The target was a PD-(D/E)XK endonuclease-like domain-containing protein from Alphaproteobacteria.

Target sequence: MAMPELAPVFSLSAMAEVSVAGAVDGAGVAGQIDRLLVDETKVIVADFKTGARPSVTPADYHRQMALYAALLEQIYPDREVVTWLVWTEDRSVEEIDRAARDAALAALAPG

Starting nanobody, numbered sequentially along the chain: QVQLQESGGGLVQPGGSLTLSCAASGYTDDADIIGWFRQAPGKENEGVAAIIWRGSFTTYADSVKGRFTISRDNAKDTVYLRMNSLKPEDTAIYYCASIHLADLLSGEEVYWGQGTQVTVSS

Co-folded model of the target and the binder:
């Protein structure tokens, strides 16, 4: 079965390469989300990273996911935003939790 | 390699219930997505429901929301589709399919079951 015939169900609430733009704490943010999955209670932001999951996740990735999550919380205020890094070599999923996202946003502020 | 085997199809009266099973082997639990699709005679293939192992994220087609429930049993590596309040328009061959989230854009390594017939008729 070809991918177009699959796409409706696997993209019922999933979108690929979603462009987002907005402001987080007054700063302009723009980017492209690799996969956006939406259900009645949650939004999952998934970003694909080349390679295997490292023992220490780069701070830039926490920052990227925190900014995307903040924009999506504005768009979907009634849903929980969940952020995943998907490491393509080992196919592992790393969740960037709320605490890590909050810390990354705090690190952007003077201080 | 993932292999999928559907079971549980059959004939049921309108308003009845049926539970389909999709038994899988070779699964990883994290980022695999399992979906149910159906194809009625003369109609296009339609997605019905999907579940992602990690986080138990689920999604449904609008036509089945509130009537169908997808779930999984990690101990048996099995995904279930519980179908309640069945209608004649639910008559179709139901397929399960799996894909890893990392492969979703390319469509590579999609694994399909053979299908199971559901007929809703008085």
């Amino acid at each position: 079965m070809a991918m177009p015939e699959l796409a409706p169900v696997f993209s019922l609430s999933a979108m690929a390469e979603v462009s987002v733009a907005g402001a987080v704490d007054g700063a302009g943010v723009a980017g492209q989300i690799d996969r956006l999955l939406v259900d009645e209670t949650k939004v999952i932001v998934a970003d694909f990273k080349t390679g295997a999951r490292p023992s220490v996740t780069p701070a830039d990735y926490h920052r990227q996911m925190a900014l995307y999550a903040a924009l999506l919380e504005q768009i979907y205020p009634d849903r929980e935003v969940v952020t995943w890094l998907v490491w393509t070599e080992d196919r592992s999923v790393e969740e960037i939790d709320r605490a890590a996202r909050d810390a990354a946003l705090a690190a952007l502020a003077p201080g | 390699q993932v292999q999928l085997q559907e079971s549980g199809g059959g004939l049921v009266q309108p308003g009845g219930s049926l539970t389909l099973s999709c038994a899988a082997s070779g699964y990883t639990d994290d980022a695999d997505i399992i979906g149910w699709f159906r194809q009625a005679p003369g109609k296009e293939n339609e997605g019905v429901a999907a579940i992602i192992w990690r986080g138990s994220f689920t999604t449904y087609a609008d036509s089945v929301k509130g009537r169908f429930t997808i779930s999984r049993d990690n101990a048996k590596d099995t995904v279930y589709l519980r179908m309640n309040s069945l209608k004649p328009e639910d008559t179709a061959i139901y397929y399960c399919a799996s894909i890893h989230l990392a492969d979703l854009l390319s469509g590579e390594e999609v694994y399909w079951g053979q299908g199971t017939q559901v007929t809703v008729s008085s």

All structures and binding effects were predicted by computation, not measured.

The first candidate carried Phe57→Gln in the nanobody's CDR2. The starting design, which served as the baseline, had no reliable pose, so the contacts of Phe57 were unknown. Predicted affinity fell. The candidate could not be placed reliably either, leaving no structural explanation.

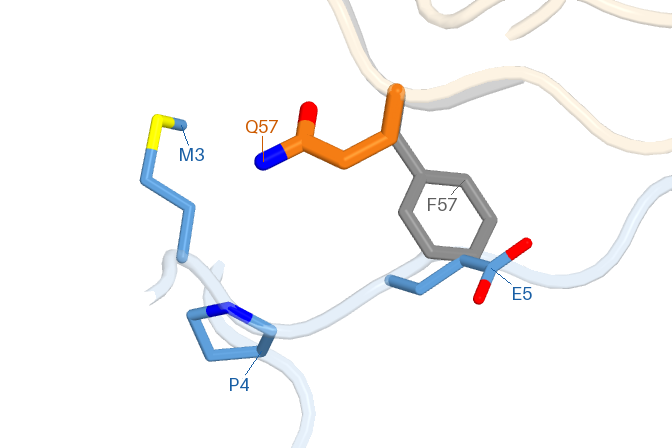
Phe57→Gln near target Met3, Pro4 and Glu5, with the old binder laid onto the new pose (old side chain gray, new one orange, target residues blue). Only one of the repeated predictions is pictured each time, with dashes for its possible hydrogen bonds; some don't hold up in repeat predictions, and the text doesn't count them.

Leu101→Tyr changed a CDR3 residue whose contacts were likewise undefined. This candidate was predicted to bind more weakly than the baseline. Its pose remained uncertain, so the cost of the larger, more polar side chain could not be traced to a contact.

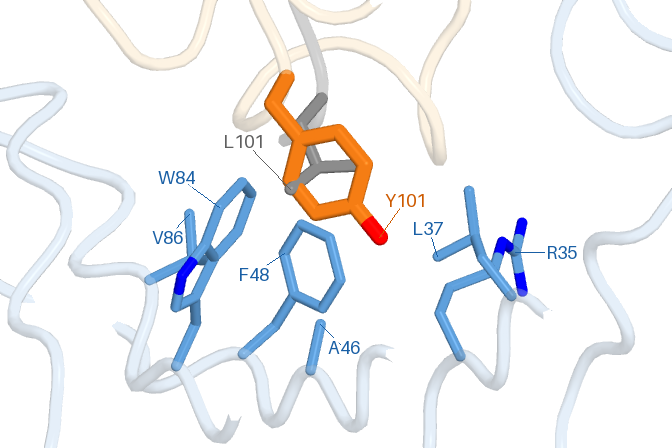
Leu101→Tyr with target Arg35, Leu37, Ala46, Phe48, Trp84 and Val86.

Gly55→Phe added an aromatic side chain to CDR2, where the glycine had no assignable partner. Predicted affinity rose, and the candidate became the baseline. A credible pose emerged, with Phe55 resting against Trp84 on a target strand. The ring probably anchored the loop by covering hydrophobic surface that glycine could not reach.

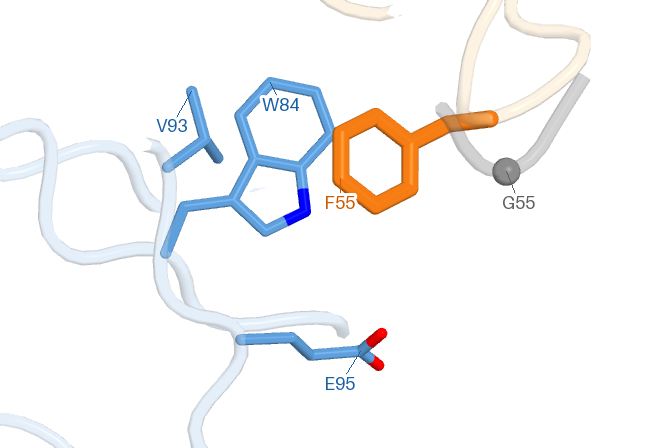
Gly55→Phe beside target Trp84, Val93 and Glu95.

Asp103→Glu lengthened a CDR3 residue that formed a salt bridge with target Arg91. Predicted affinity was essentially unchanged, and the swap was not kept. Glu103 retained the bridge and also packed against the arginine. Binder Glu109 gained a bridge to the same residue, and binder Ser56 a backbone hydrogen bond to target Lys42. Either acid seemed able to supply the complementary charge.

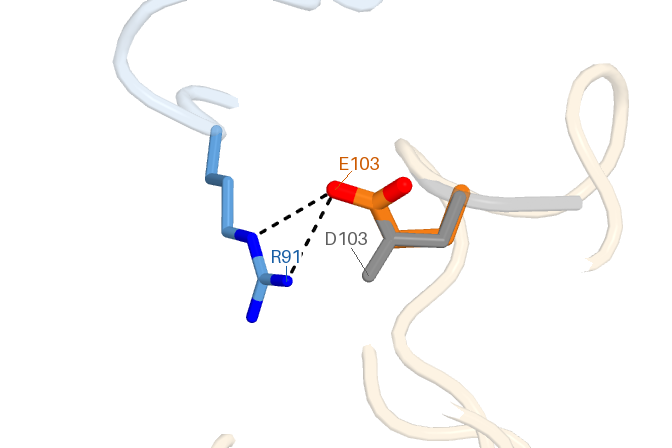
Asp103→Glu beside target Arg91.

Leu101→Ile altered the branching of a side chain that now lay against target Trp84 and Val86. The candidate was predicted to bind about as tightly as the baseline, which stayed in place. Ile101 touched Trp84 but not Val86, suggesting that a hydrophobic residue of the same size could serve despite a different fit.

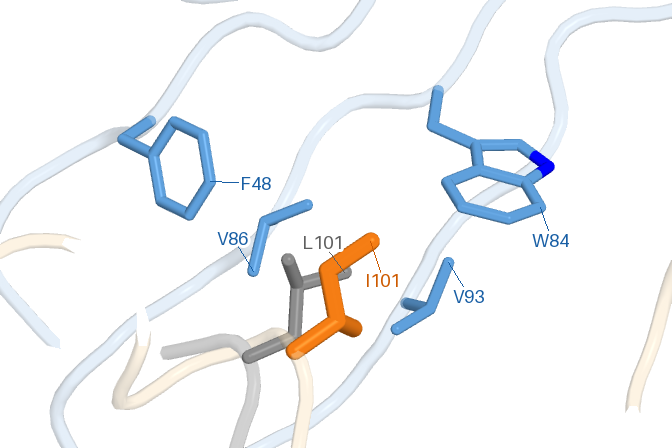
Leu101→Ile among target Phe48, Trp84, Val86 and Val93.

Arg54→Val replaced a CDR2 residue that only grazed target Val93. Predicted affinity rose sharply, and this candidate, carrying Val54 and Phe55, became the baseline. Val54 packed against target Trp84, while its neighbour Phe55 gained target Leu37 and Ala46, and binder Ser56 formed a backbone hydrogen bond to target Lys42. A compact nonpolar residue probably suited this hydrophobic strand surface better than a long, charged one and let the loop settle more closely.

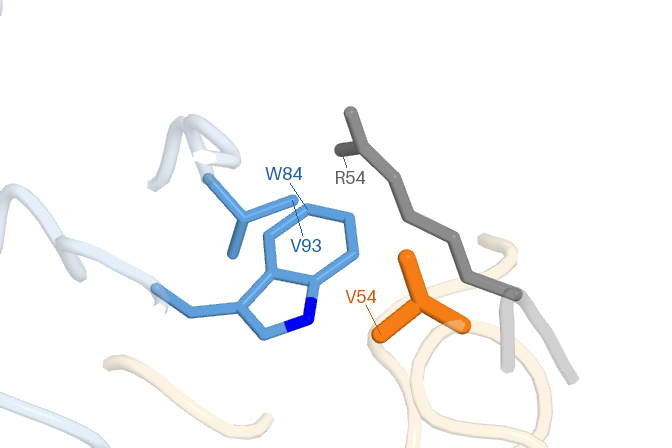
Arg54→Val beside target Trp84 and Val93.

Ala50→Ile/Ala97→Leu enlarged two small residues. Ala50, in CDR2, lay against Phe10 on a target helix, which Ala97, in CDR3, only brushed. Predicted affinity held steady, and neither swap was adopted. Ile50 met target Leu12 and Met15 instead, Leu97 skimmed target Val9, and the binder's framework residue Phe37 lost its contact with Phe10. The added bulk appeared to exchange one set of hydrophobic contacts for another.

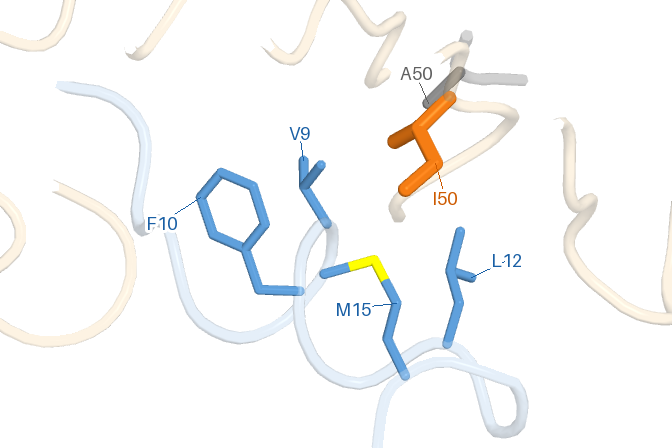
Ala50→Ile with target Val9, Phe10, Leu12 and Met15.

Ser98→Arg/Leu101→Ala combined two CDR3 swaps. Ser98 had no stable partner on the target, whereas Leu101 touched target Val86. The candidate was predicted to bind much more weakly and was dropped. It no longer had a reliable pose. Lost leucine packing, a poorly accommodated arginine or both could have been responsible.

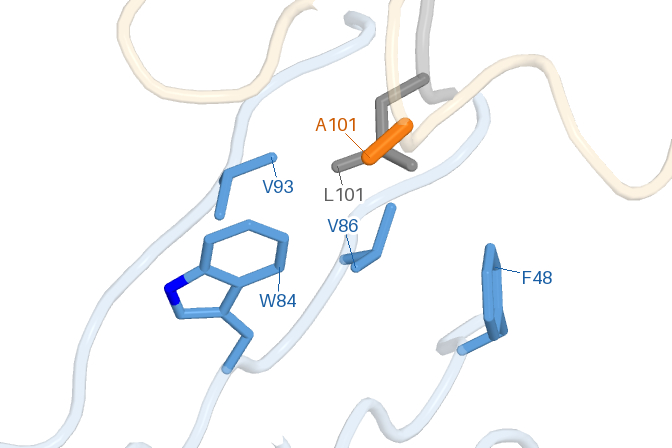
Leu101→Ala among target Phe48, Trp84, Val86 and Val93.

Phe57→Tyr/Leu105→Arg added polarity to both CDR2 and CDR3. In the baseline, Phe57 contacted target Leu37, Val38, Asp39 and Ile44, and Leu105 lay against target Phe48. Predicted affinity fell, so the baseline stood. Tyr57 kept only Leu37 and Ile44. Arg105 still touched Phe48 and formed a salt bridge with target Asp34, but came close to the like charge of target Arg35. Binder Phe55 gained a backbone hydrogen bond to target Lys42, while binder Ala31 and Phe37 lost target Val93 and Val9, respectively. Reduced packing and repulsion may have outweighed the new polar contacts, although the two swaps could not be separated.

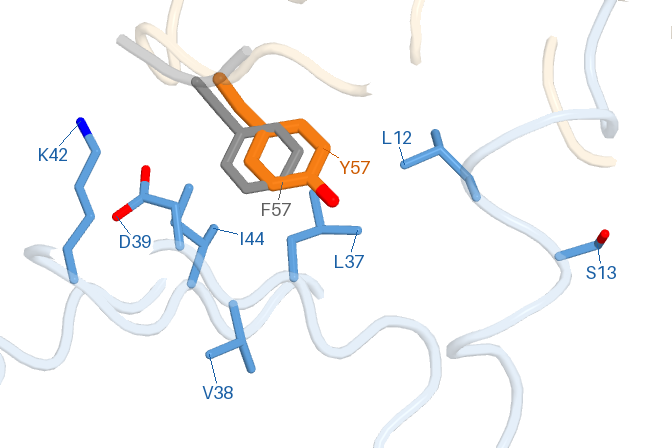
Phe57→Tyr with target Leu12, Ser13, Leu37, Val38, Asp39, Lys42 and Ile44.

Phe55→Asp put a charge in place of the ring that sat among target Leu37, Ile44, Ala46 and Trp84. A steep fall in predicted affinity followed. Asp55 lost all of these partners and formed a salt bridge with target Lys42, which no longer made its backbone hydrogen bond with binder Ser56. Binder His100 gained a hydrogen bond to the backbone of target Arg91, and binder Leu101 reached Trp84. These additions evidently did not compensate for vacating the hydrophobic patch.

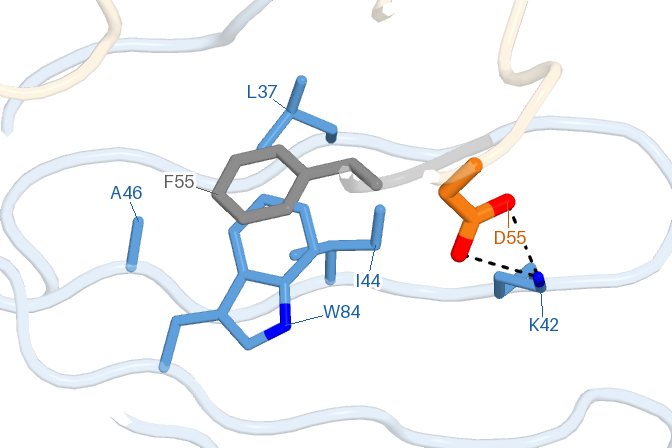
Phe55→Asp with target Leu37, Lys42, Ile44, Ala46 and Trp84.

Asp103→Phe exchanged the acid paired with target Arg91 for an aromatic residue. The candidate was predicted to bind far more weakly than the baseline. Phe103 lay against the arginine but could not form a salt bridge. Since glutamate had been tolerated, negative charge probably mattered more here than packing.

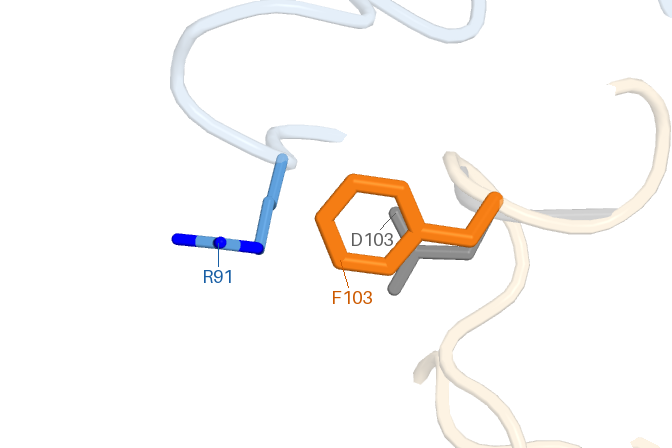
Asp103→Phe beside target Arg91.

Thr59→Ile removed a hydroxyl group from CDR2. Thr59 had touched target Leu12 and hydrogen-bonded to both the side chain and the backbone of target Ser13. Predicted affinity showed no clear change, and threonine was retained. Ile59 kept the Leu12 contact without the hydrogen bonds, and binder Trp112 lost touch with target Met1. Those bonds may have contributed little, as is common where water competes for the same groups.

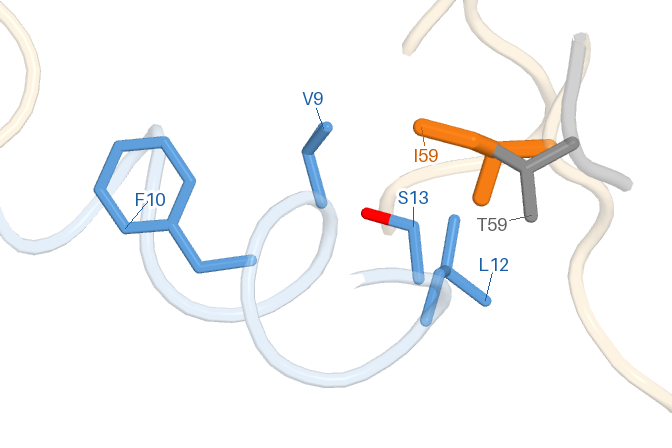
Thr59→Ile with target Val9, Phe10, Leu12 and Ser13.

Val54→Leu/Phe55→Ser changed two adjacent CDR2 residues. Both touched target Trp84, and Phe55 also covered target Leu37, Ile44 and Ala46. Weaker binding was predicted, and the pair was discarded. Leu54 reached Trp84 and target Val93, but Ser55 kept only Trp84. Binder Leu101 gained Trp84 and Val93, and binder Leu105 met target Arg35. Binder Ala31, Ser56 and Trp112 lost their respective contacts with target Val93, Lys42 and Met1. Removal of the ring was a plausible cause, perhaps cushioned by the leucines, but neither swap was tested alone.

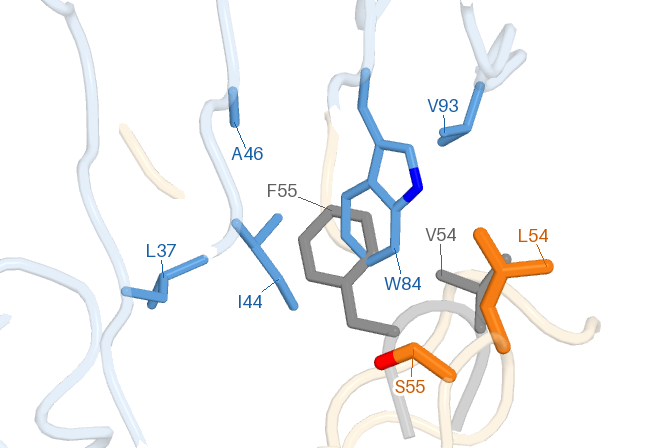
Val54→Leu/Phe55→Ser with target Leu37, Ile44, Ala46, Trp84 and Val93.

Leu101→Asn placed an amide of similar size where the leucine touched target Val86. Predicted affinity dropped markedly, and the candidate could not be positioned with confidence. Together with the earlier tolerance of isoleucine, this suggested that the site needed a nonpolar side chain. An amide there would probably shed water without finding hydrogen-bond partners.

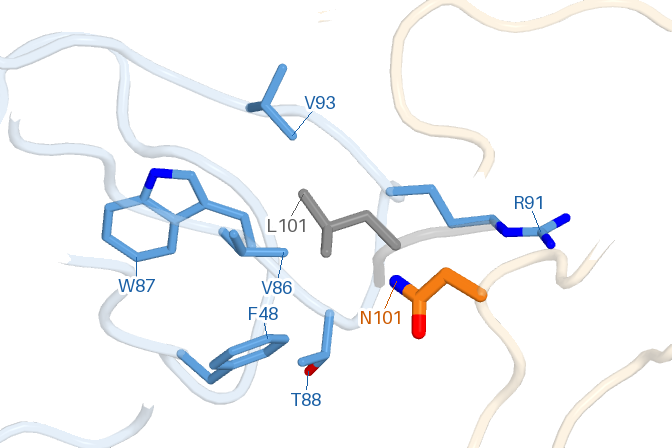
Leu101→Asn, laid onto the baseline's pose, with target Phe48, Val86, Trp87, Thr88, Arg91 and Val93.

Ile33→Trp enlarged a CDR1 residue that rested on target Phe10. Much weaker binding was predicted, and isoleucine stayed. No dependable pose remained to show why, although the indole may have been too large for the space beside the target helix.

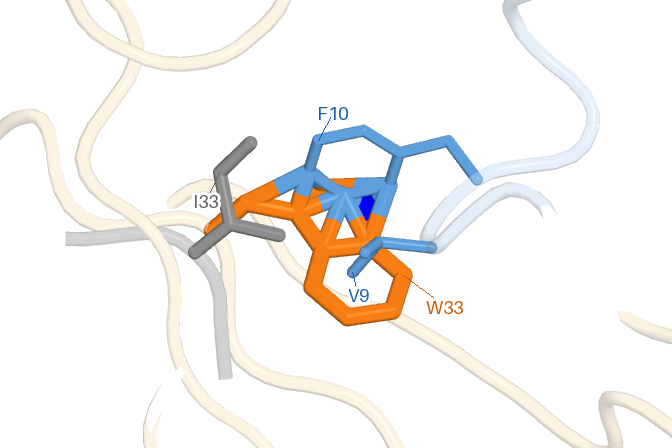
Ile33→Trp beside target Val9 and Phe10.

Phe55→Gly/Phe57→His replaced both phenylalanines of CDR2. Phe55 had contacted target Leu37, Ile44, Ala46 and Trp84, while Phe57 shared Leu37 and Ile44 and extended to target Val38 and Asp39. The candidate was predicted to bind far more weakly. Its pose became unreliable, consistent with the loop losing much of its hydrophobic surface, though the share of each swap was unresolved.

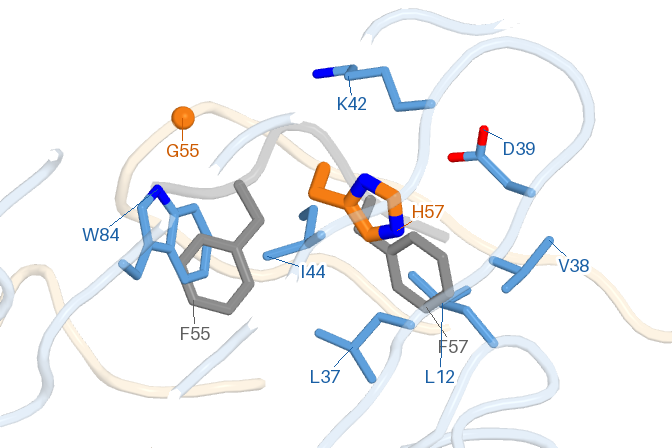
Phe55→Gly/Phe57→His with target Leu12, Leu37, Val38, Asp39, Lys42, Ile44 and Trp84.

Phe55→Gly alone withdrew the ring from target Leu37, Ile44, Ala46 and Trp84 while leaving binder Phe57 intact. Predicted affinity fell steeply, and the baseline was kept. Gly55 made only a backbone hydrogen bond to target Lys42, replacing that of binder Ser56. Binder Thr59 gained a hydrogen bond to the backbone of target Leu12, binder Leu101 reached Trp84, and binder Phe37 lost target Phe10. Removing Phe55 was thus enough for a large predicted loss, supporting its role as an anchor even with Val54 present.

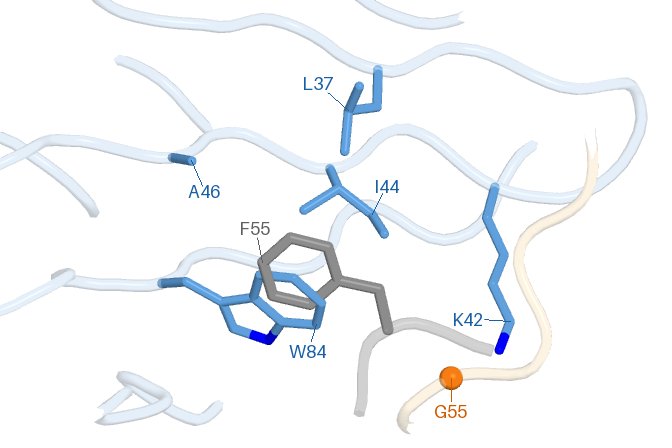
Phe55→Gly with target Leu37, Lys42, Ile44, Ala46 and Trp84.

Trp53→Pro/Asp103→Glu paired a swap at a CDR2 residue lacking any steady target contact with one at the CDR3 acid bridged to target Arg91. The candidate was predicted to bind more tightly and became the baseline. Pro53 made no steady contact either, Glu103 kept the salt bridge and added packing against Arg91, and binder Trp112 lost target Met1. The contacts did not clearly explain the gain. Asp103→Glu had been neutral on an earlier baseline, so proline may have helped by stiffening the loop that presents Val54 and Phe55, but it was never tested alone.

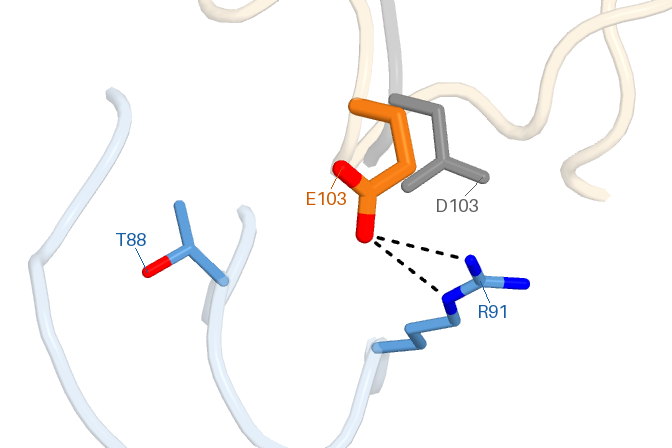
Asp103→Glu beside target Thr88 and Arg91.

Leu101→Tyr was applied to this baseline, in which the leucine still touched target Val86. Predicted affinity fell sharply, and the swap was not carried forward. Tyr101 kept Val86 and extended to target Ala46 and Phe48, while binder Phe55 lost its contact with Ala46. The larger ring may have crowded that anchor or buried its hydroxyl unfavorably. Tyrosine had also lowered predicted affinity in the starting design, so its wider reach appeared to bring no benefit.

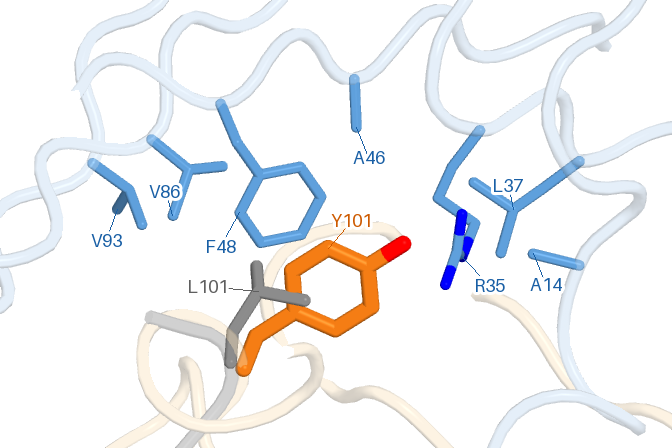
Leu101→Tyr with target Ala14, Arg35, Leu37, Ala46, Phe48, Val86 and Val93.

The best design overall carried Trp53→Pro/Arg54→Val/Gly55→Phe/Asp103→Glu. It was predicted to bind far more tightly than the starting nanobody, with moderate confidence in the modelled interface.

Final sequence: QVQLQESGGGLVQPGGSLTLSCAASGYTDDADIIGWFRQAPGKENEGVAAIIPVFSFTTYADSVKGRFTISRDNAKDTVYLRMNSLKPEDTAIYYCASIHLAELLSGEEVYWGQGTQVTVSS

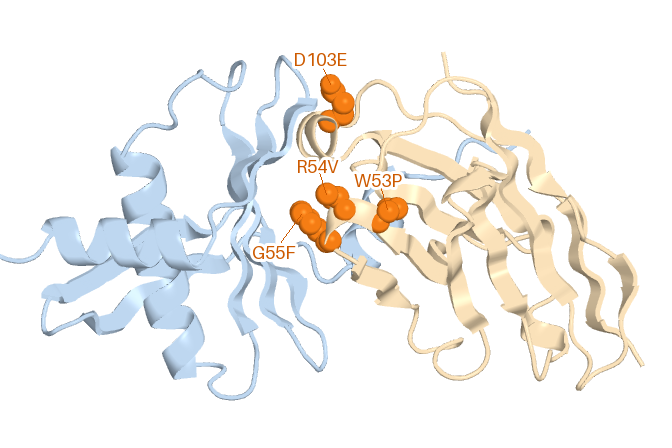
The final complex, with the target in pale blue, the binder in pale orange and the side chains that differ from the start as orange spheres.

The predictions favored a mostly hydrophobic interface centred on the target's strands. In CDR2, they favored phenylalanine at binder position 55, covering target Leu37, Ile44, Ala46 and Trp84, and a compact nonpolar residue at 54, also against Trp84. Phe57 extended this surface toward target Val38 and Asp39, and Pro53 may have supported the loop's shape. In CDR3, position 101 was best served by a medium-sized aliphatic residue near target Val86, and position 103 by an acid facing target Arg91, which also paired with binder Glu109. Binder Leu104 and Leu105 covered target Phe48. Along the target's N-terminal helix, binder Ile33 met Phe10, and binder Phe37, Ile99 and Val110 met Leu6.

The predictions disfavored arginine at binder position 54, glycine or aspartate at 55, asparagine or tyrosine at 101, tryptophan at 33 and loss of the charge at 103. Every candidate that replaced Phe57 with a more polar residue also had lower predicted affinity, although most carried a second swap. Added bulk at 50 and 97 and added hydrophobicity at 59 brought no predicted gain, and new salt bridges at the edge of the site did not make up for lost hydrophobic packing.